# Fitting an antibody to protocadherin beta-1

The surface this antibody covers, on a cadherin domain of human protocadherin beta-1, is a stretch of beta strands and neighboring loops. Small hydrophobic side chains sit among charged ones, many of them acidic.

Target sequence: SRLVYRAQVSENSPNGSLVATVTAVDLDEGTNKAITYSLAQNPEAILKTFQIDPQNGEVRLRGPLDFEAIETYDIDIQATDGGGLSAHSKVLVEVVDVNDNPPEV

Starting antibody Fv: VH: QVQLVQSGAEVKKPGSSVKVSCKASGYNFRGSSIEWVRQAPGQGLEWMGIILVTTGTTDYNQRFKGRVTITADESTSTAYMELSSLRSEDTAVYYCARQLRGSTNNGWLWGQGTLVTVSS VL: DIVMTQTPLSLSVTPGQPASISCRSSQSLPEIQGIIYFHWYLQKPGQSPQLLIYEASNRASGVPDRFSGSGSGTDFTLKISRVEAEDVGVYYCMQNGITPVTFGQGTKLEIK

Modelled complex:
Amino acid sequence: SRLVYRAQVSENSPNGSLVATVTAVDLDEGTNKAITYSLAQNPEAILKTFQIDPQNGEVRLRGPLDFEAIETYDIDIQATDGGGLSAHSKVLVEVVDVNDNPPEV
Amino acid sequence: QVQLVQSGAEVKKPGSSVKVSCKASGYNFRGSSIEWVRQAPGQGLEWMGIILVTTGTTDYNQRFKGRVTITADESTSTAYMELSSLRSEDTAVYYCARQLRGSTNNGWLWGQGTLVTVSS
Amino acid sequence: DIVMTQTPLSLSVTPGQPASISCRSSQSLPEIQGIIYFHWYLQKPGQSPQLLIYEASNRASGVPDRFSGSGSGTDFTLKISRVEAEDVGVYYCMQNGITPVTFGQGTKLEIK
Repeated sequence: SRLVYRAQVSENSPNGSLVATVTAVDLDEGTNKAITYSLAQNPEAILKTFQIDPQNGEVRLRGPLDFEAIETYDIDIQATDGGGLSAHSKVLVEVVDVNDNPPEV
Repeated sequence: QVQLVQSGAEVKKPGSSVKVSCKASGYNFRGSSIEWVRQAPGQGLEWMGIILVTTGTTDYNQRFKGRVTITADESTSTAYMELSSLRSEDTAVYYCARQLRGSTNNGWLWGQGTLVTVSS
Repeated sequence: DIVMTQTPLSLSVTPGQPASISCRSSQSLPEIQGIIYFHWYLQKPGQSPQLLIYEASNRASGVPDRFSGSGSGTDFTLKISRVEAEDVGVYYCMQNGITPVTFGQGTKLEIK
């Protein structure tokens, strides 16, 4: 079935910070074993901000977060096997502000 | 301070709908999400769904798919949960909750709850 | 769906004695950059749930240090070093890393 991942990233997170790791466990691996992960079907705002490793499913920051608006992101992940079968999942990302809550202790 | 204030208790007949409101104050509603959870009398907690306020994106627990609709109105800082085709099993306290926003906090702040009683 | 299983479901404790509650998830919960999407809530009689422990091990603001949480992967534990009368209520574990968000069945803590 479709999985919806939830993630938080700090507004101060550097480029390359890991946001989520997605896994295409529901794909039929028939005669092909390779799974390719893609963000290509997302709007440009997503593509400018996030990237995914096509082999391991790691979603990472690519560009600066616009934390002034305290935005959420709805990222569509496509996983495709070598036979052309695809599955979709989502990552719902919330950007958190370092100044909104008491420090953790 | 930060609050989620829900609409008052309702008594409904089977087959009707209920719409519970959740007014947020004390924080940036636009940049947040609102979750809905219910609790039948003497029972545990059951997640109903989420709305991401900025985009209007929703995701629902499949148990409620087709009967629940979650919306948000940024101009009034209010989220709504509407449950249709009510049954007696839908008698519960309905909570809204928000994800706390901080660099190291991943918990929820809950509204006071709204009792919805469905009786014939 | 990720099933969260709490043990015990009911706990009767003499004041001043320790208590321990376990929660097991049906699959390993995500951990991203030290963030574990697992939390403990306390619902006191007649109240909404209140955050007790977030990200498995961090006490929420205002929570006494007699409460501690631990665990990762599939196994999580909440400990109360000395139970007090104000600790009565129902304790819930929760995961919110993958939807649907799921809760344990609850553990009712009572004073003996």

Binder residues are labelled VH or VL, target residues have no prefix, and numbering is sequential along each chain. All structures and binding effects here are computed predictions, not laboratory measurements.

At the start, VL lies against V4 to Q8 and L18 to A20. VH covers T72, D74, L92 and E94, and VH E35 forms a salt bridge with R6. Each variant is compared with its parent, the best design so far.

## 1. VH Q99→H and VH R101→F

In CDR-H3, VH Q99 rests against E94, while VH R101 grazes V95 to D97 and D100. Does this variant bind more tightly than the parent?

Prediction: No, less tightly.

No reliable pose emerges to explain why, though removing a positive charge beside acidic residues may hurt.

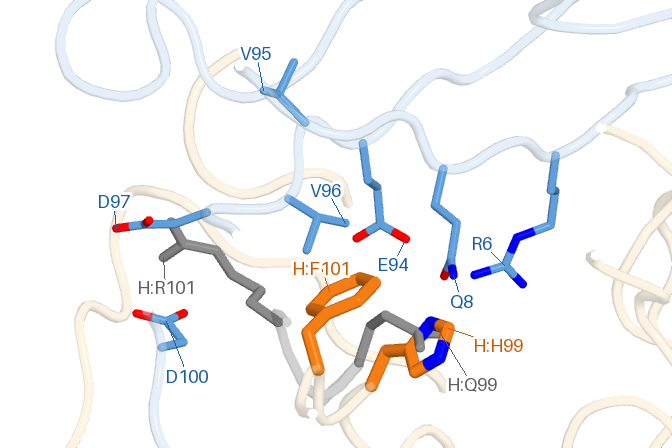
VH Q99→H and VH R101→F near E94 to D97, with old side chains gray, new ones orange and target residues blue. These views use one predicted model apiece and draw its polar contacts as dashes; only those that persist from model to model count as bonds in the text.

## 2. VH R30→I and VL I98→W

VH R30 in CDR-H1 has no lasting contact, and VL I98 in CDR-L3 brushes L3, V4 and Y5. Do these changes leave binding intact?

Prediction: No, they impair it.

The variant's placement is uncertain. Tryptophan may be too bulky here, or the arginine's charge may help from a distance.

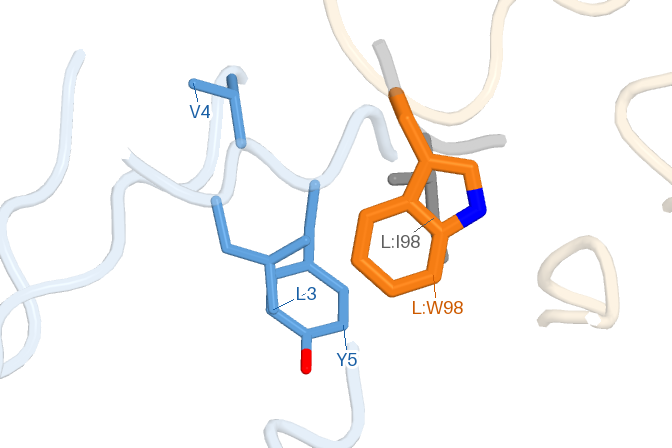
VL I98→W beside L3, V4 and Y5.

## 3. VH R101→Y and VL Y54→K

VH R101 lightly touches the stretch around D97, while the framework residue VL Y54 has no regular partner. What's the likely effect of replacing both?

Prediction: Likely a loss in binding.

The contacts are unresolved, but an aromatic ring may again be a poor substitute for arginine near acidic side chains.

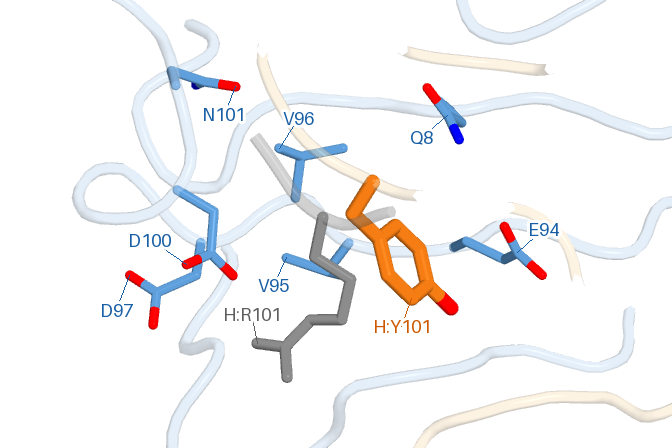
VH R101→Y near V95, V96, D97 and D100.

## 4. VH L52→V and VH N106→R

VH L52 in CDR-H2 sits against T72 and L92, and VH N106 in CDR-H3 hydrogen-bonds to Q8. Could these changes give a tighter hold?

Prediction: Yes, a tighter hold, and this variant becomes the parent.

Valine keeps leucine's partners, and arginine lies against V96. Elsewhere, VH T55 gains a hydrogen bond to D74, VH T57 meets K90, and VH R98 forms a salt bridge with E71. The shorter valine may let VH settle closer, though either change could be responsible.

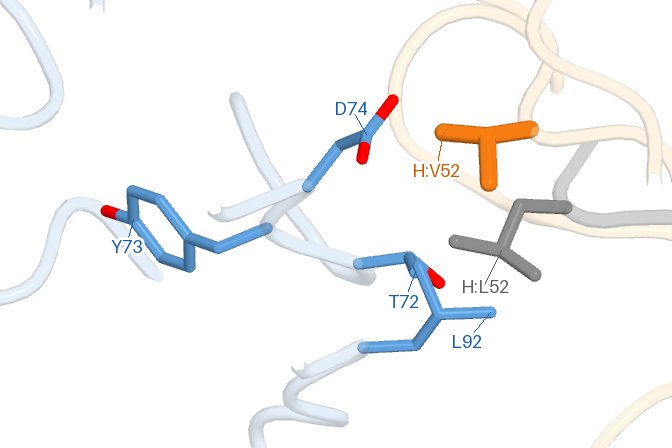
VH L52→V beside T72, D74 and L92.

## 5. VH S32→K and VL E55→L

VH S32 in CDR-H1 rests on E71, and VL E55 in CDR-L2 just reaches Q8. Does this variant bind more tightly than the parent?

Prediction: No, less tightly.

Lysine forms a salt bridge with E71, while leucine makes no lasting contact. These contacts do not readily explain the loss.

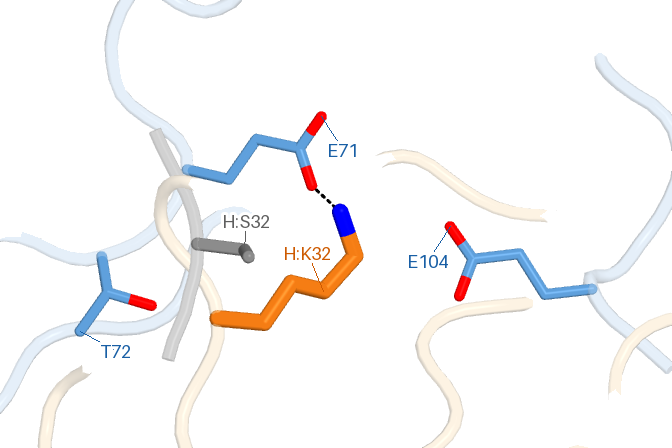
VH S32→K near E71 and T72.

## 6. VH G26→V and VH R101→V

VH G26 in CDR-H1 has no stable contact. VH R101, in this parent, lies against F67, forms a salt bridge with E71 and hydrogen-bonds to the backbone of F67, V95 and D97. Do the valines leave binding intact?

Prediction: No, they impair it severely.

No dependable pose results. Valine has neither arginine's reach nor its charge, a plausible cause, although losing the glycine could also strain CDR-H1.

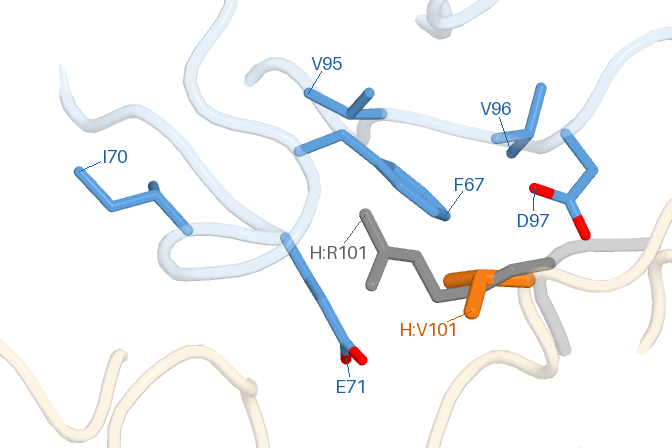
VH R101→V among F67, E71, V95 and D97.

## 7. VH T104→F and VH R106→F

In CDR-H3, VH T104 hydrogen-bonds to D100 and VH R106 leans on V96. What's the likely effect of phenylalanine at both?

Prediction: Likely a loss in binding.

VH F106 still meets V96, but VH F104 finds no steady partner, and VH R101 loses its backbone bond with D97. This acidic loop probably prefers polar neighbors.

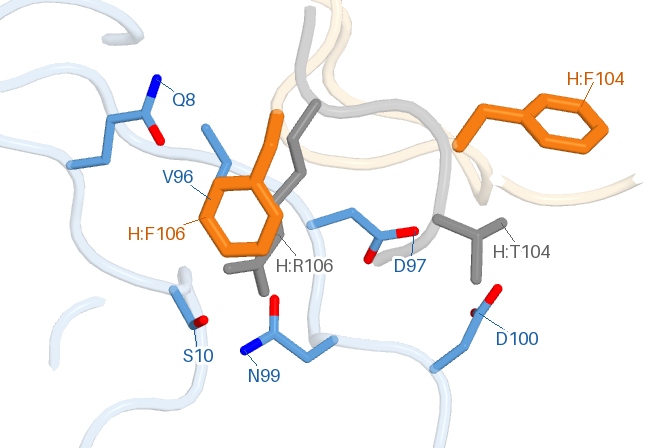
VH T104→F and VH R106→F near V96, D97 and D100.

## 8. VL G97→E and VL I98→Y

In CDR-L3, VL G97 bonds backbone to backbone with R6, and VL I98 skims L3, V4 and R6. Could these larger residues tighten the hold?

Prediction: No, the hold is much looser.

The complex cannot be placed reliably. Backbone pairing needs a close approach, which either side chain might obstruct.

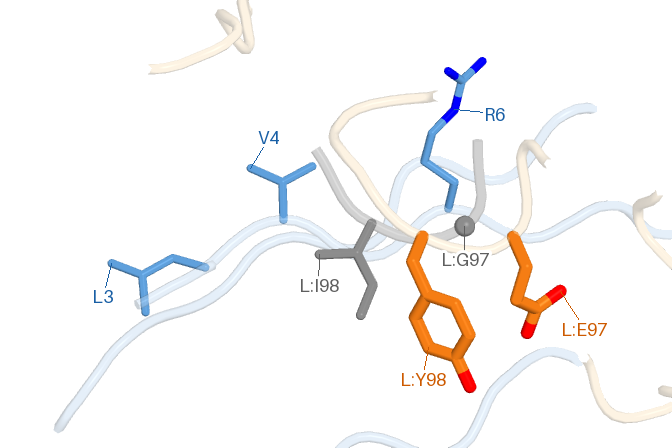
VL G97→E and VL I98→Y beside L3, V4 and R6.

## 9. VH V52→T and VH R101→V

VH V52 touches T72 and L92, while VH R101 links F67, E71, V95 and D97. Does this variant bind more tightly than the parent?

Prediction: No, far less tightly.

There is no trustworthy pose. Losing arginine's polar bonds is a likely cost, and threonine may add another by putting a hydroxyl beside hydrophobic L92.

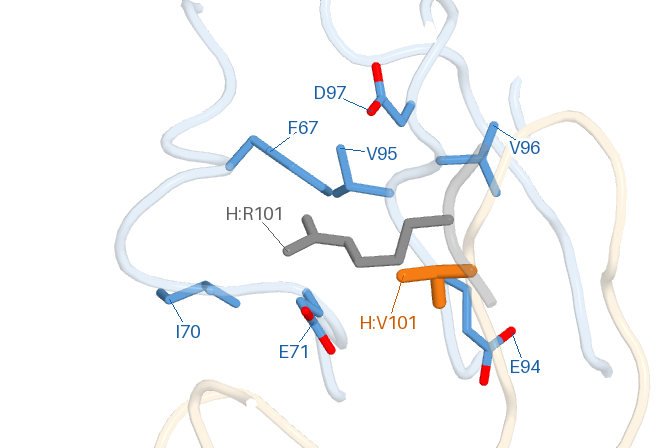
VH R101→V near F67, E71, E94 and D97.

## 10. VH R101→L and VL N96→D

VH R101 holds E71 and the nearby target backbone, while VL N96 in CDR-L3 only grazes R6. Do these changes leave binding intact?

Prediction: No, they impair it.

Leucine rests on E94 and keeps the backbone bond with D97, but cannot make arginine's side-chain bonds, which probably matters. Aspartate forms no salt bridge with R6. VH S103 gains a hydrogen bond to D100, while VH Q99 loses one to Q8.

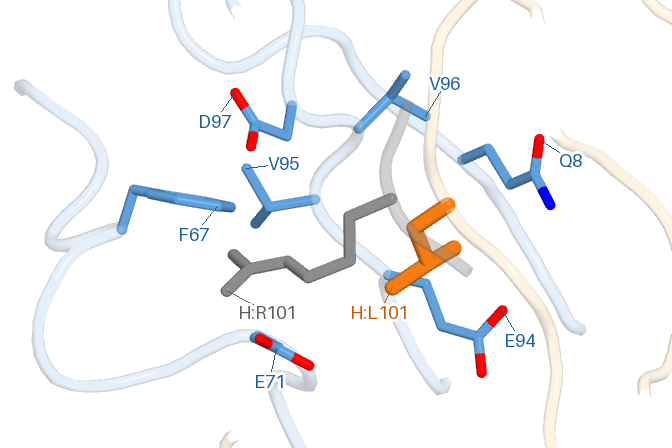
VH R101→L among E71, E94 and D97.

## 11. VL Q33→N and VL Y37→L

In CDR-L1, VL Q33 lies against L18, and VL Y37 covers A7 and Q8, hydrogen-bonding to the Q8 backbone. What's the likely effect of shrinking both?

Prediction: Likely a gain in binding, so both changes carry forward.

Asparagine hydrogen-bonds to the L18 backbone, and leucine fits against R6 and Q8. Together these may outweigh the loss of the tyrosine's bond, the VH Q99 bond to Q8 and the VL T99 contact with R6.

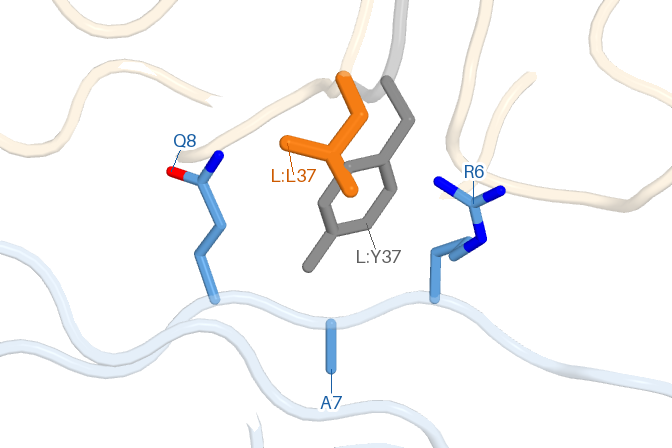
VL Y37→L beside R6, A7 and Q8.

## 12. VH T57→R and VL L37→W

VH T57 in CDR-H2 hydrogen-bonds to D74 and touches K90, while VL L37 meets R6 and Q8. Could these changes give a tighter hold?

Prediction: No, the hold stays similar, and the parent is kept.

Arginine forms a salt bridge with D74, and tryptophan spreads over R6 to Q8 and E94. However, VH S33 loses its bond to E94 and VH V52 leaves L92, so gains and losses may cancel.

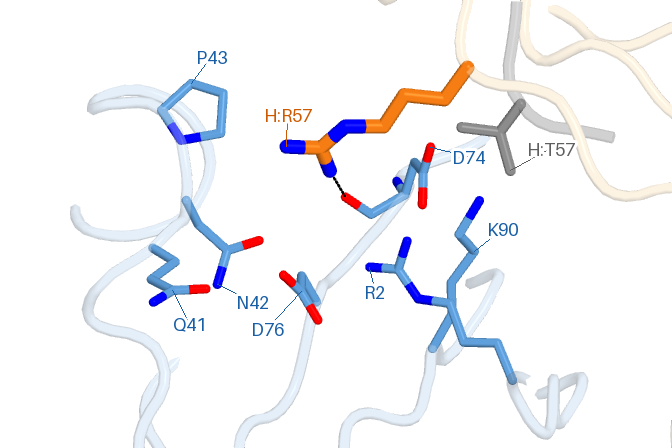
VH T57→R near D74 and K90.

## 13. VH S32→P and VH T55→S

VH S32 brushes E71 and T72, and VH T55 in CDR-H2 hydrogen-bonds to D74. Does this variant bind more tightly than the parent?

Prediction: No, less tightly.

Both positions keep their contacts, but VH G31 loses its backbone bond with E71. Proline restricts backbone shape and may pull its neighbor out of line.

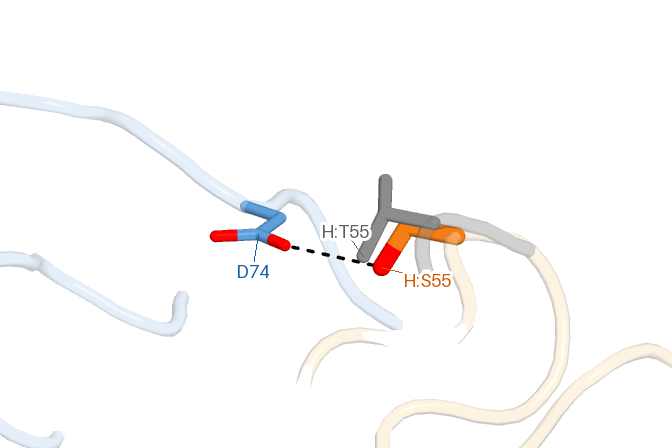
VH T55→S beside D74.

## 14. VH I50→G and VH R101→H

VH I50 in CDR-H2 lightly touches R6 and L92, and VH R101 now forms salt bridges with E71 and E94. Do these changes leave binding intact?

Prediction: No, they impair it greatly.

The bound arrangement is uncertain. Histidine, shorter and mostly neutral, probably cannot span those glutamates, and glycine may leave a cavity.

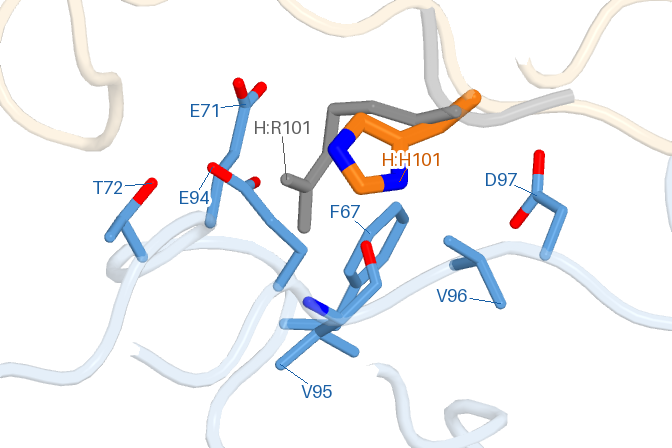
VH R101→H, laid onto the parent's pose, near E71, E94 and D97.

## 15. VH G31→H and VH V52→Y

VH G31 in CDR-H1 pairs with the backbone of E71 and T72, and VH V52 rests on T72 and L92. What's the likely effect of enlarging both?

Prediction: Likely a large loss in binding.

Histidine reaches A69 and keeps the E71 pairing, but not that with T72. Tyrosine retains valine's partners, yet VH T55 loses D74 and VH E35 comes close to the like-charged E94. The added bulk may shift VH unfavorably, despite new bonds to Q8 and F67.

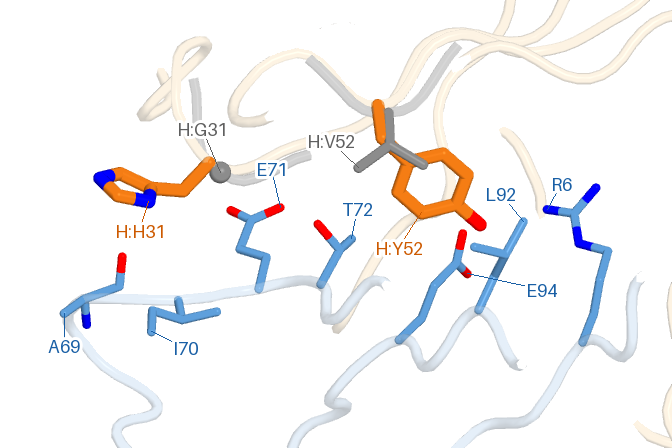
VH G31→H and VH V52→Y near A69, E71, T72 and L92.

## 16. VH S103→R and VL T99→N

VH S103 in CDR-H3 skims D97 and V98, and VL T99 in CDR-L3 sits against V4. Could these changes tighten the hold?

Prediction: Yes, a much tighter hold, making this the new parent.

Arginine lies against D97, while asparagine hydrogen-bonds to R6 and the V4 backbone. VH Q99 and VH R101 gain bonds to Q8 and T72, respectively, though VH R106 loses one to the D97 backbone and VH E35 nears E94. Better charge matching and strand pairing may both contribute.

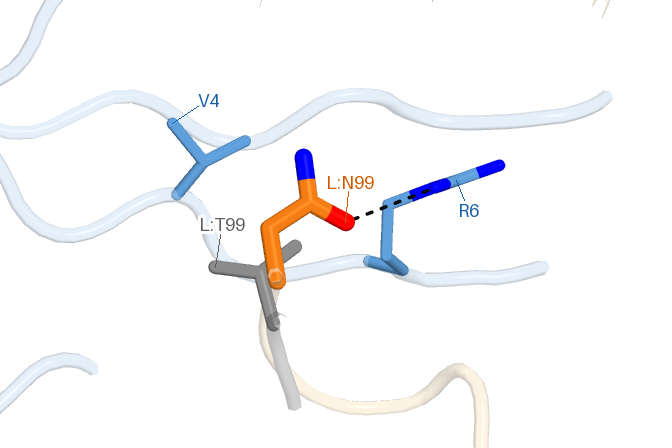
VL T99→N beside V4 and R6.

## 17. VH S32→N and VH R101→L

VH S32 touches E71, while VH R101 bridges E71 and E94 and hydrogen-bonds to T72. Does this variant bind more tightly than the parent?

Prediction: No, less tightly.

Asparagine bonds to E71, and leucine lies against E71 and E94 to V96. That packing probably cannot replace the salt bridges. VH N28 and VH S33 also lose their bonds to E68 and T72, respectively.

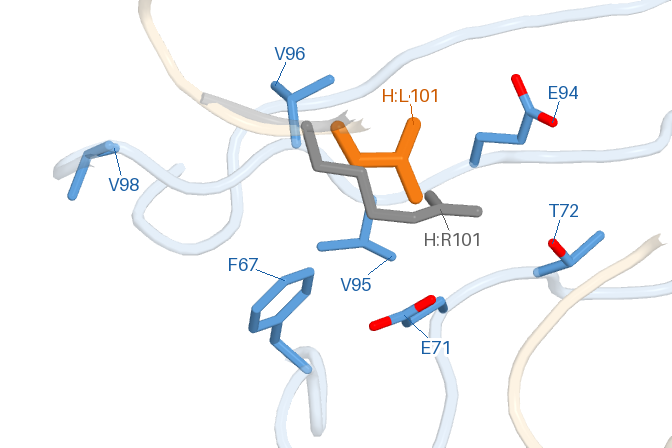
VH R101→L among E71, T72, E94 and V96.

## What this target wants

The best design is variant 16, predicted to bind far better than the start. It carries VH L52→V, VH S103→R, VH N106→R, VL Q33→N, VL Y37→L and VL T99→N.

Final sequence: VH: QVQLVQSGAEVKKPGSSVKVSCKASGYNFRGSSIEWVRQAPGQGLEWMGIIVVTTGTTDYNQRFKGRVTITADESTSTAYMELSSLRSEDTAVYYCARQLRGRTNRGWLWGQGTLVTVSS VL: DIVMTQTPLSLSVTPGQPASISCRSSQSLPEINGIILFHWYLQKPGQSPQLLIYEASNRASGVPDRFSGSGSGTDFTLKISRVEAEDVGVYYCMQNGINPVTFGQGTKLEIK

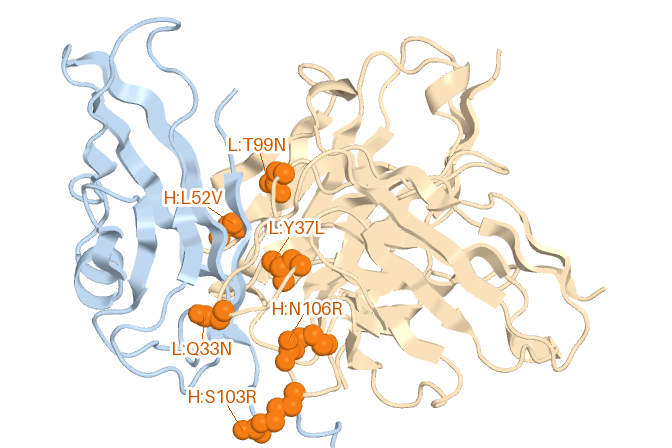
The final complex, with the target pale blue, the binder pale orange and side chains that differ from the start as orange spheres.

Because changes come in pairs, individual preferences are inferences. The clearest is that the predictions favor long, positive side chains facing E71, E94 and D97. VH R101 is central, supported by arginines at VH 98, 103 and 106, and every variant that replaces it fares worse.

They also favor close backbone pairing, with glycine at VH 31 and VL 97, serine at VH 32, and asparagine at VL 99. Compact hydrophobic residues at VH 50 and 52 suit L92, and threonines at VH 55 and 57 suit D74. In CDR-L1, VL N33 meets the L18 backbone while VL L37 covers R6 to Q8, where tryptophan also appears tolerated.

The predictions argue against bulk at VH 31, VH 52, VL 97 and VL 98, and against hydrophobic replacements facing the acidic loop. An added salt bridge is no guarantee of a gain, so judge each new contact alongside what it displaces.